Biochemist: The target is a DUF3297 family protein from an unclassified Aquabacterium.

Target sequence: MSEAHQTPALPDRLSIDPNSTHYNAAVFEHDIGIRFNEKERFDVEEYCVSEGWVKVPAGKKVDRKGKPLLLTLKGKVEAFYK

Starting nanobody, numbered sequentially: QVQLVESGGGLVQPGGSLRLSCVASGFTISGYNINWFRQAPGKEREFVAGVGYGDGTTYYADSVKGRFTVSRDDAKNTVYLQMNSLKPEDTGVYYCKRIRISSEEPLWGQGTQVTVSS

In silico complex, binder last:
Amino acid sequence: MSEAHQTPALPDRLSIDPNSTHYNAAVFEHDIGIRFNEKERFDVEEYCVSEGWVKVPAGKKVDRKGKPLLLTLKGKVEAFYK
Amino acid sequence: QVQLVESGGGLVQPGGSLRLSCVASGFTISGYNINWFRQAPGKEREFVAGVGYGDGTTYYADSVKGRFTVSRDDAKNTVYLQMNSLKPEDTGVYYCKRIRISSEEPLWGQGTQVTVSS
Repeated sequence: MSEAHQTPALPDRLSIDPNSTHYNAAVFEHDIGIRFNEKERFDVEEYCVSEGWVKVPAGKKVDRKGKPLLLTLKGKVEAFYK
Repeated sequence: QVQLVESGGGLVQPGGSLRLSCVASGFTISGYNINWFRQAPGKEREFVAGVGYGDGTTYYADSVKGRFTVSRDDAKNTVYLQMNSLKPEDTGVYYCKRIRISSEEPLWGQGTQVTVSS
């Protein structure tokens, strides 16, 4: 999955929110997977490998409110390039 | 069928303007950031601009700040890139991509050509 020049190392902590200090646009030129407790998740808004957590929406049916609440789930986190 | 389709490219003189569209079908853009990238012949693809879901925060490469404006219309399942004060350096194929930290499938559009030449 490597290109001619090196893909940047995945950060320990990454947020999808462009306002976060943990947002990193260069990483999103590539495709990333997240496993939480050995199961791949597709709803991750932020992760931290060393602290062992992911943030995910608390339900997807927030159309009436327009904002998802986030839950912090503590566990084993693995980030990888696809 | 899940896809992104860019349109609105063309030939324009330096200083001119173009508006690109990125129309999604087969999924809704409401849960994704959408980024624009461009690629000139013989160069690597580079990030141009993007817009976040939820609050709609926009973000830009330094080379386009103040000249390009990205926006989203989730009701029309579409993202726009307004390009003003175009320069020859803006020439390339422009692609949109849906973005999340993790998704089942990467999705790029097919691209639309922008040529800025006097």

Structural biologist: All structures and binding changes here are computed by a model that judges predicted interfaces; none is measured.

Biochemist: The first round is N33→I/P106→K. What do those binder residues touch?

Structural biologist: N33, in CDR1, rests on target I16 and hydrogen-bonds to its backbone, while P106, in CDR3, lies against target D31. The mutant is expected to be a much weaker binder. Isoleucine keeps the packing but cannot make the hydrogen bond, and lysine finds no steady partner. Binder links to target N19 and E45 also vanish. Either mutation could be responsible.

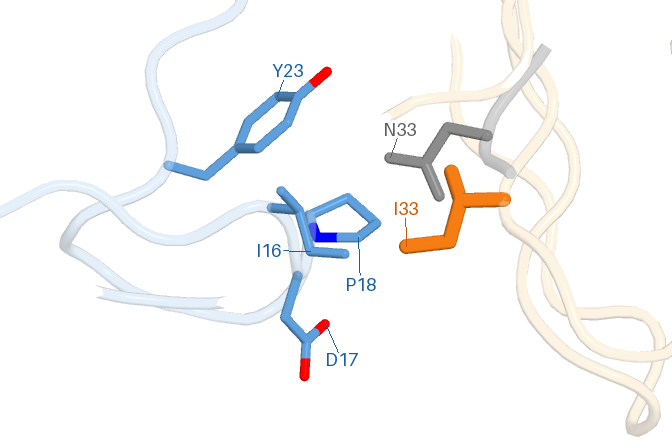
N33→I near target I16, D17, P18 and Y23, with the old side chain gray, the new one orange and target residues blue. Here and below, any dashes link polar atoms that lie close in one sampled model; the discussion ignores those that don't recur across predictions.

Biochemist: What about G52→A/I101→L?

Structural biologist: G52, in CDR2, has no steady contact. I101, in CDR3, sits in a largely hydrophobic patch including target L14, I16, F28, I34 and Y47. Computed binding is about unchanged, so the parent sequence stays. Alanine reaches target P18 and leucine occupies much the same patch, probably because it matches isoleucine in size and greasiness.

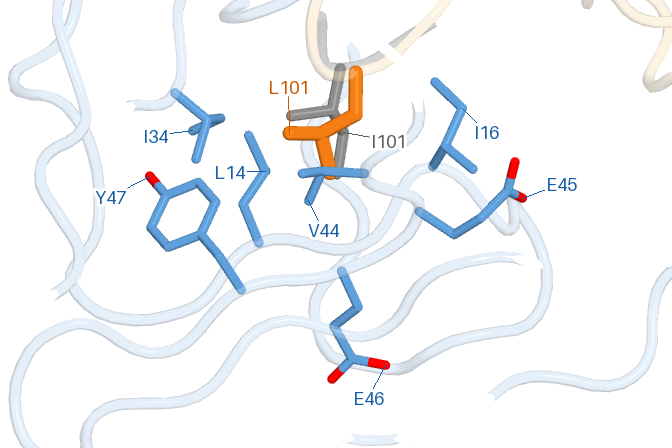
I101→L among target L14, I16, I34, V44 and Y47.

Biochemist: And R100→E/S103→G, both in CDR3?

Structural biologist: R100 forms a salt bridge with target E45, and the backbone of S103 hydrogen-bonds to target K82. This pair is expected to reduce affinity. Glycine keeps the backbone bond, but glutamate only grazes target I16 and F28. Losing the bridge and placing an acid near E45 is a plausible cause, though glycine may also loosen the loop.

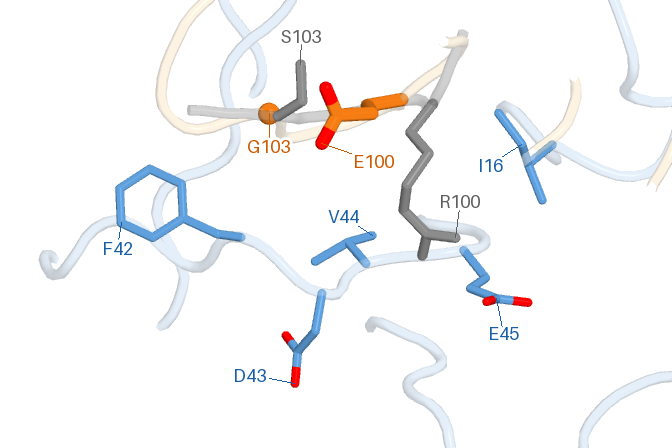
R100→E/S103→G beside target I16, F42, D43, V44 and E45.

Biochemist: How does K97→H fare?

Structural biologist: K97, at the base of CDR3, makes a salt bridge with target D31 and a hydrogen bond to the backbone of target F28. Computed binding goes down sharply. Histidine merely brushes both residues. Shorter and mostly uncharged, it apparently cannot replace lysine's reach and positive charge.

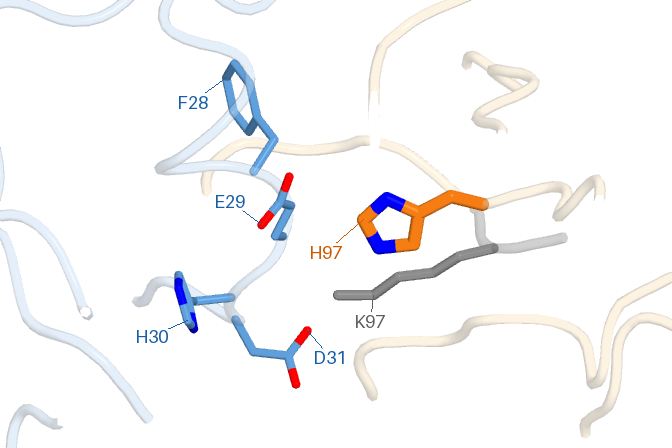
K97→H near target F28, E29, H30 and D31.

Biochemist: What happens with P106→S?

Structural biologist: The proline lies against target D31 with no donor to offer it. With serine, the nanobody is more likely to bind, by the model, and this becomes the parent sequence. The hydroxyl hydrogen-bonds to D31, a likely source of the gain, and binder S102 adds contacts with target F42 and V44.

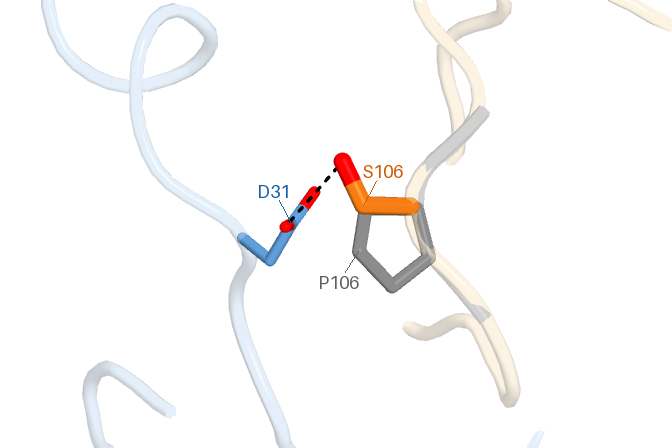
P106→S beside target D31.

Biochemist: Next comes S103→P/E104→R.

Structural biologist: Binder S103 bonds to target K82 through its backbone, and E104 leans on target F42. Together the mutations are expected to enhance affinity, and both are carried forward. The same contacts persist, so they don't explain the gain. Proline might stiffen the loop, or arginine might suit the nearby acidic target residues.

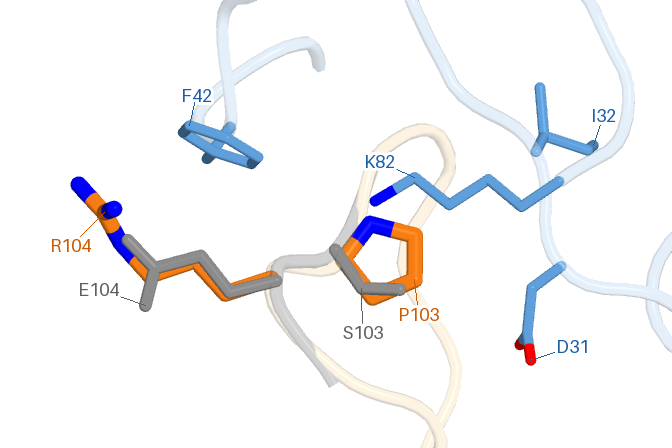
S103→P/E104→R with target D31, I32, F42 and K82.

Biochemist: What does G52→A/Y53→S do in CDR2?

Structural biologist: G52 only skims target P18, while Y53 hydrogen-bonds to target E45 and rests on P68. The result is expected to be a weaker binder. Alanine meets P18 again, but serine holds nothing steadily. Since the alanine appeared in a neutral pair earlier, I suspect serine is too small to fill the tyrosine's place.

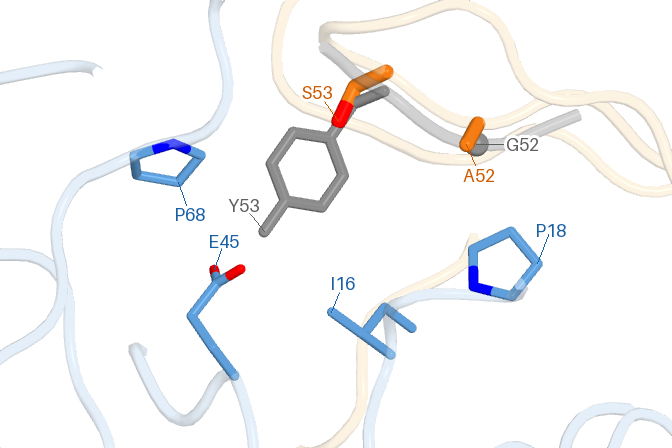
G52→A/Y53→S near target I16, P18, E45 and P68.

Biochemist: And Y59→R/I101→L?

Structural biologist: Y59, in CDR2, lies against target Y23 and A25, and I101 fills the hydrophobic patch. Computed binding goes up, and both mutations enter the parent sequence. Arginine packs against target P18 and Y23 and hydrogen-bonds to the P18 backbone. Leucine keeps most of the patch, though not F28 or E45. The new bond may help, but neither mutation appears alone.

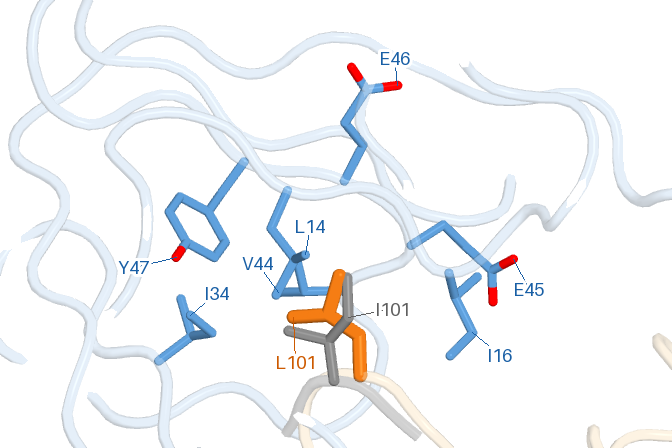
I101→L, one of this round's mutations, among target L14, I16, I34, V44 and Y47.

Biochemist: What about Y53→F/I99→N?

Structural biologist: Y53 still contacts target E45 and P68, and I99, in CDR3, sits against target F28. This variant is far less likely to bind, by the model. Phenylalanine touches target I16, K67 and P68 but lacks the hydroxyl for E45, while asparagine hardly reaches F28. A polar amide probably suits that aromatic ring poorly, though both mutations may contribute.

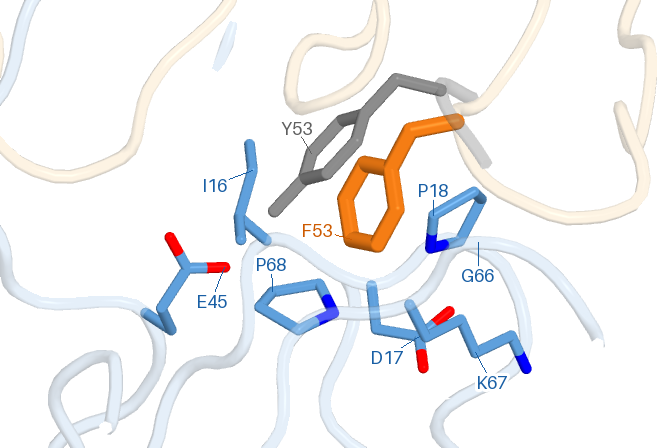
Y53→F near target I16, E45, K67 and P68.

Biochemist: How about R104→Y alone?

Structural biologist: Binder R104 rests on target F42. The mutation is expected to reduce affinity. Tyrosine keeps F42 and adds a hydrogen bond to target E40, but binder D55 and T57 lose their bonds to target N19, and binder N33 loses its packing on I16. Those distant losses, or the missing positive charge, may outweigh the local gain.

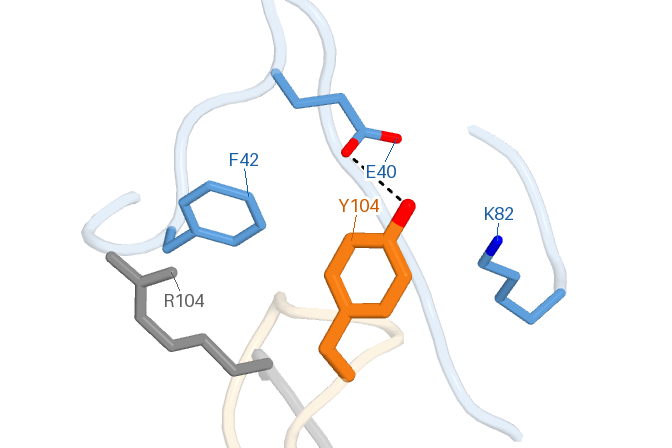
R104→Y beside target E40, F42 and K82.

Biochemist: Now take I99→T/S106→N.

Structural biologist: I99 contacts target F28, and S106 hydrogen-bonds to target D31. Computed binding goes down steeply. Threonine still touches F28, but with less hydrophobic surface, and asparagine meets D31 without the hydrogen bond. Either could matter, although both polar replacements for I99 now belong to variants that fare badly.

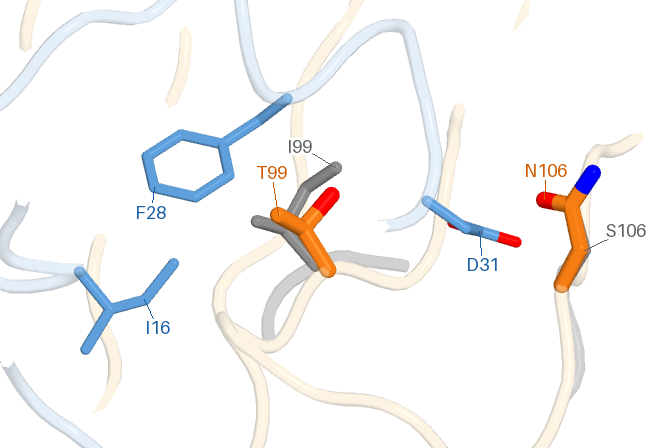
I99→T/S106→N with target I16, F28 and D31.

Biochemist: What comes of Y53→L/S102→T?

Structural biologist: Y53 touches target E45 and P68. S102, in CDR3, lies against target I34 and F42 and hydrogen-bonds to the backbone of R41 and V44. The variant is about as likely to bind, by the model, and is not kept. Leucine rests on target K67, while threonine bonds to the backbone of F42, D43 and V44. So the bond from Y53 to E45 may be dispensable, or threonine may offset its loss.

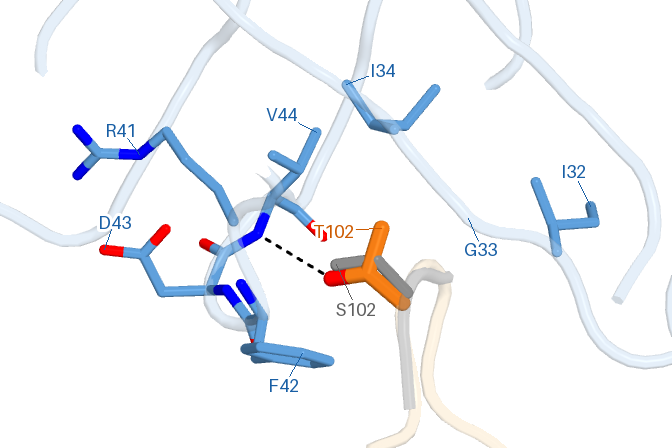
S102→T beside target I34, R41, F42, D43 and V44.

Biochemist: And R104→K/S106→P?

Structural biologist: Binder R104 leans on target F42, and S106 donates its hydrogen bond to target D31. The pair is expected to make a weaker binder. Lysine keeps the charge and the F42 contact, whereas proline touches D31 without bonding. That mirrors the earlier gain from serine, so position 106 is the likelier cause.

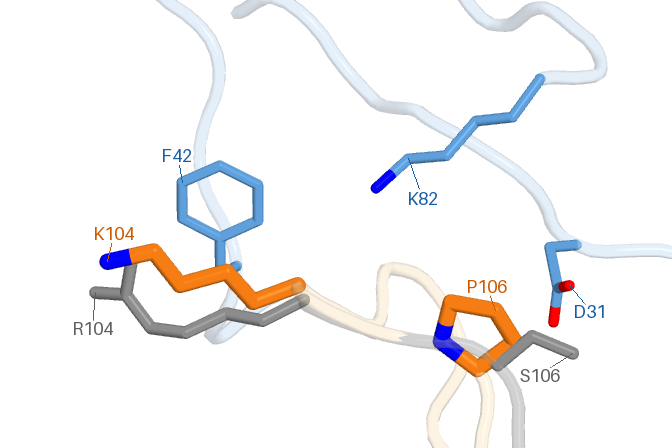
R104→K/S106→P with target D31, F42 and K82.

Biochemist: What does R100→W do?

Structural biologist: It replaces the arginine that pairs with target E45. Computed binding goes down. Tryptophan lies against target D43 and E45 and hydrogen-bonds to the F42 backbone, while binder S102 loses its bond to target R41. Added packing apparently cannot make up for a positive charge beside these acids.

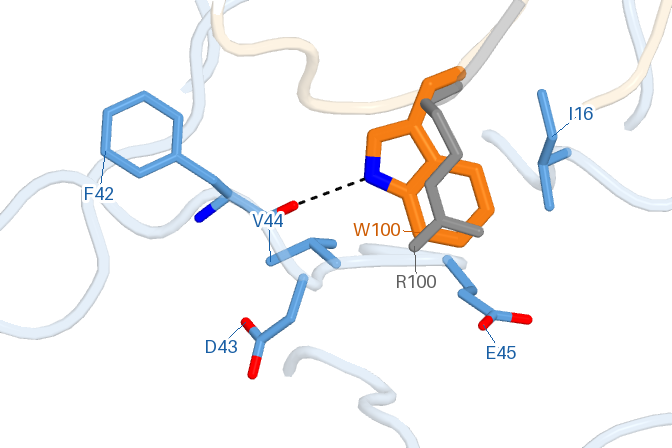
R100→W near target I16, F42, D43, V44 and E45.

Biochemist: What about L101→D?

Structural biologist: Binder L101 nestles among target L14, S15, I16, I34, V44 and Y47. With aspartate, the nanobody is much less likely to bind, by the model. No reliable bound arrangement emerges, so new contacts can't be described. Burying a carboxylate among hydrophobic side chains would cost it its water with little in return, which is the probable reason.

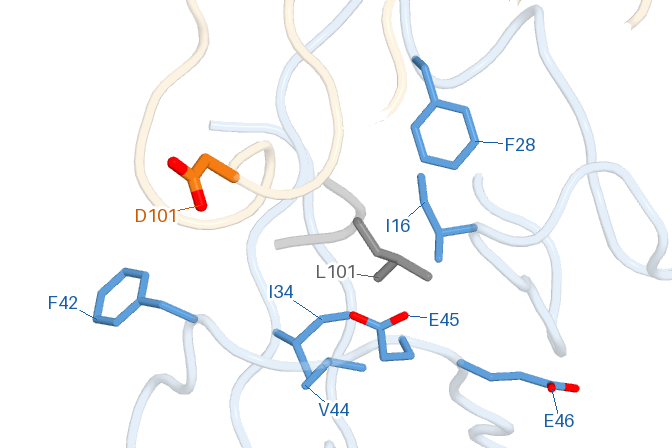
L101→D laid onto the parent sequence's pose, near target I16, F28, I34, F42 and V44.

Biochemist: And R100→I/S102→E?

Structural biologist: R100 bridges to target E45, and S102 fits against target I34 and F42 while bonding to the nearby backbone. These mutations are expected to reduce affinity greatly, and the model cannot place the nanobody with confidence. Isoleucine cannot form the salt bridge, and glutamate may be too long and too negative beside target D43. Their shares can't be separated.

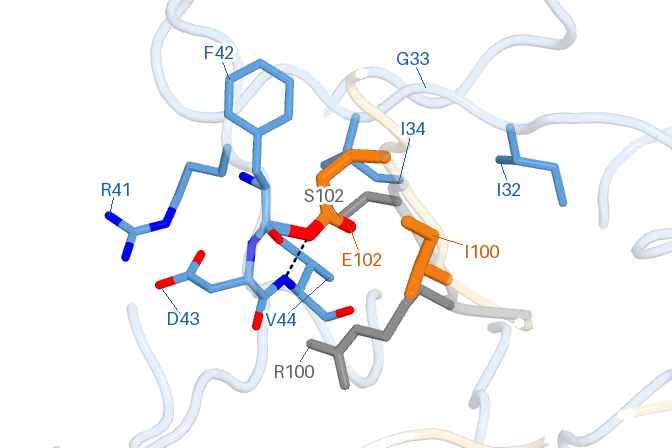
R100→I/S102→E near target I34, R41, F42, D43 and V44.

Biochemist: Which design comes out best overall?

Structural biologist: The parent sequence from round eight, carrying Y59→R/I101→L/S103→P/E104→R/P106→S. It is expected to be a much stronger binder than the start, and its interface is predicted with confidence.

Its sequence: QVQLVESGGGLVQPGGSLRLSCVASGFTISGYNINWFRQAPGKEREFVAGVGYGDGTTRYADSVKGRFTVSRDDAKNTVYLQMNSLKPEDTGVYYCKRIRLSPRESLWGQGTQVTVSS

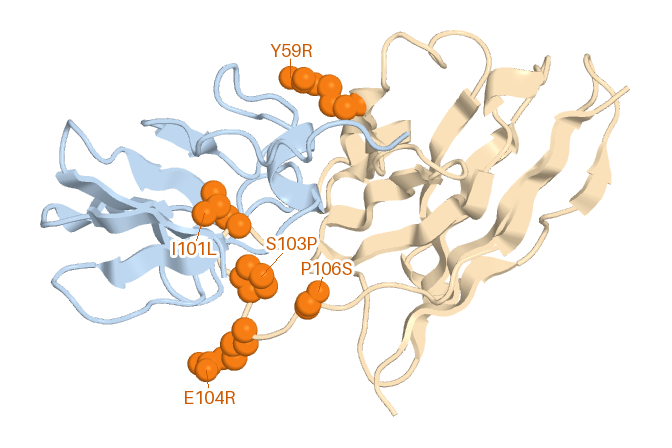
The whole final complex, with the target pale blue, the binder pale orange and side chains that differ from the start as orange spheres.

Biochemist: So what does this target want from a binder?

Structural biologist: The predictions favor a CDR3 with a hydrophobic center and positive charges around it. Binder position 101 suits leucine or isoleucine, set among target L14, I16, I34 and Y47, and position 99 appears to want a hydrophobic side chain against target F28. Binder K97 and R100 pair with target D31 and E45. Small hydroxyl side chains fit at 106, bonding to D31, and at 102, bonding to the backbone around target V44. Binder P103 and R104 are favored as a pair.

Outside CDR3, the best design uses N33 against the backbone of target I16, Y53 near target E45 and P68, D55 and T57 at target N19, and R59 at target P18 and Y23. The evidence there is less direct, coming from paired mutations or contacts alone.

The predictions argue against an acid at 101, removing the positive charge at 97 or 100, and tyrosine at 104. More tentatively, avoid polar residues at 99, glutamate at 102, serine at 53 and isoleucine at 33. A new contact is no guarantee of better computed binding when it costs a salt bridge or hydrogen bonds elsewhere.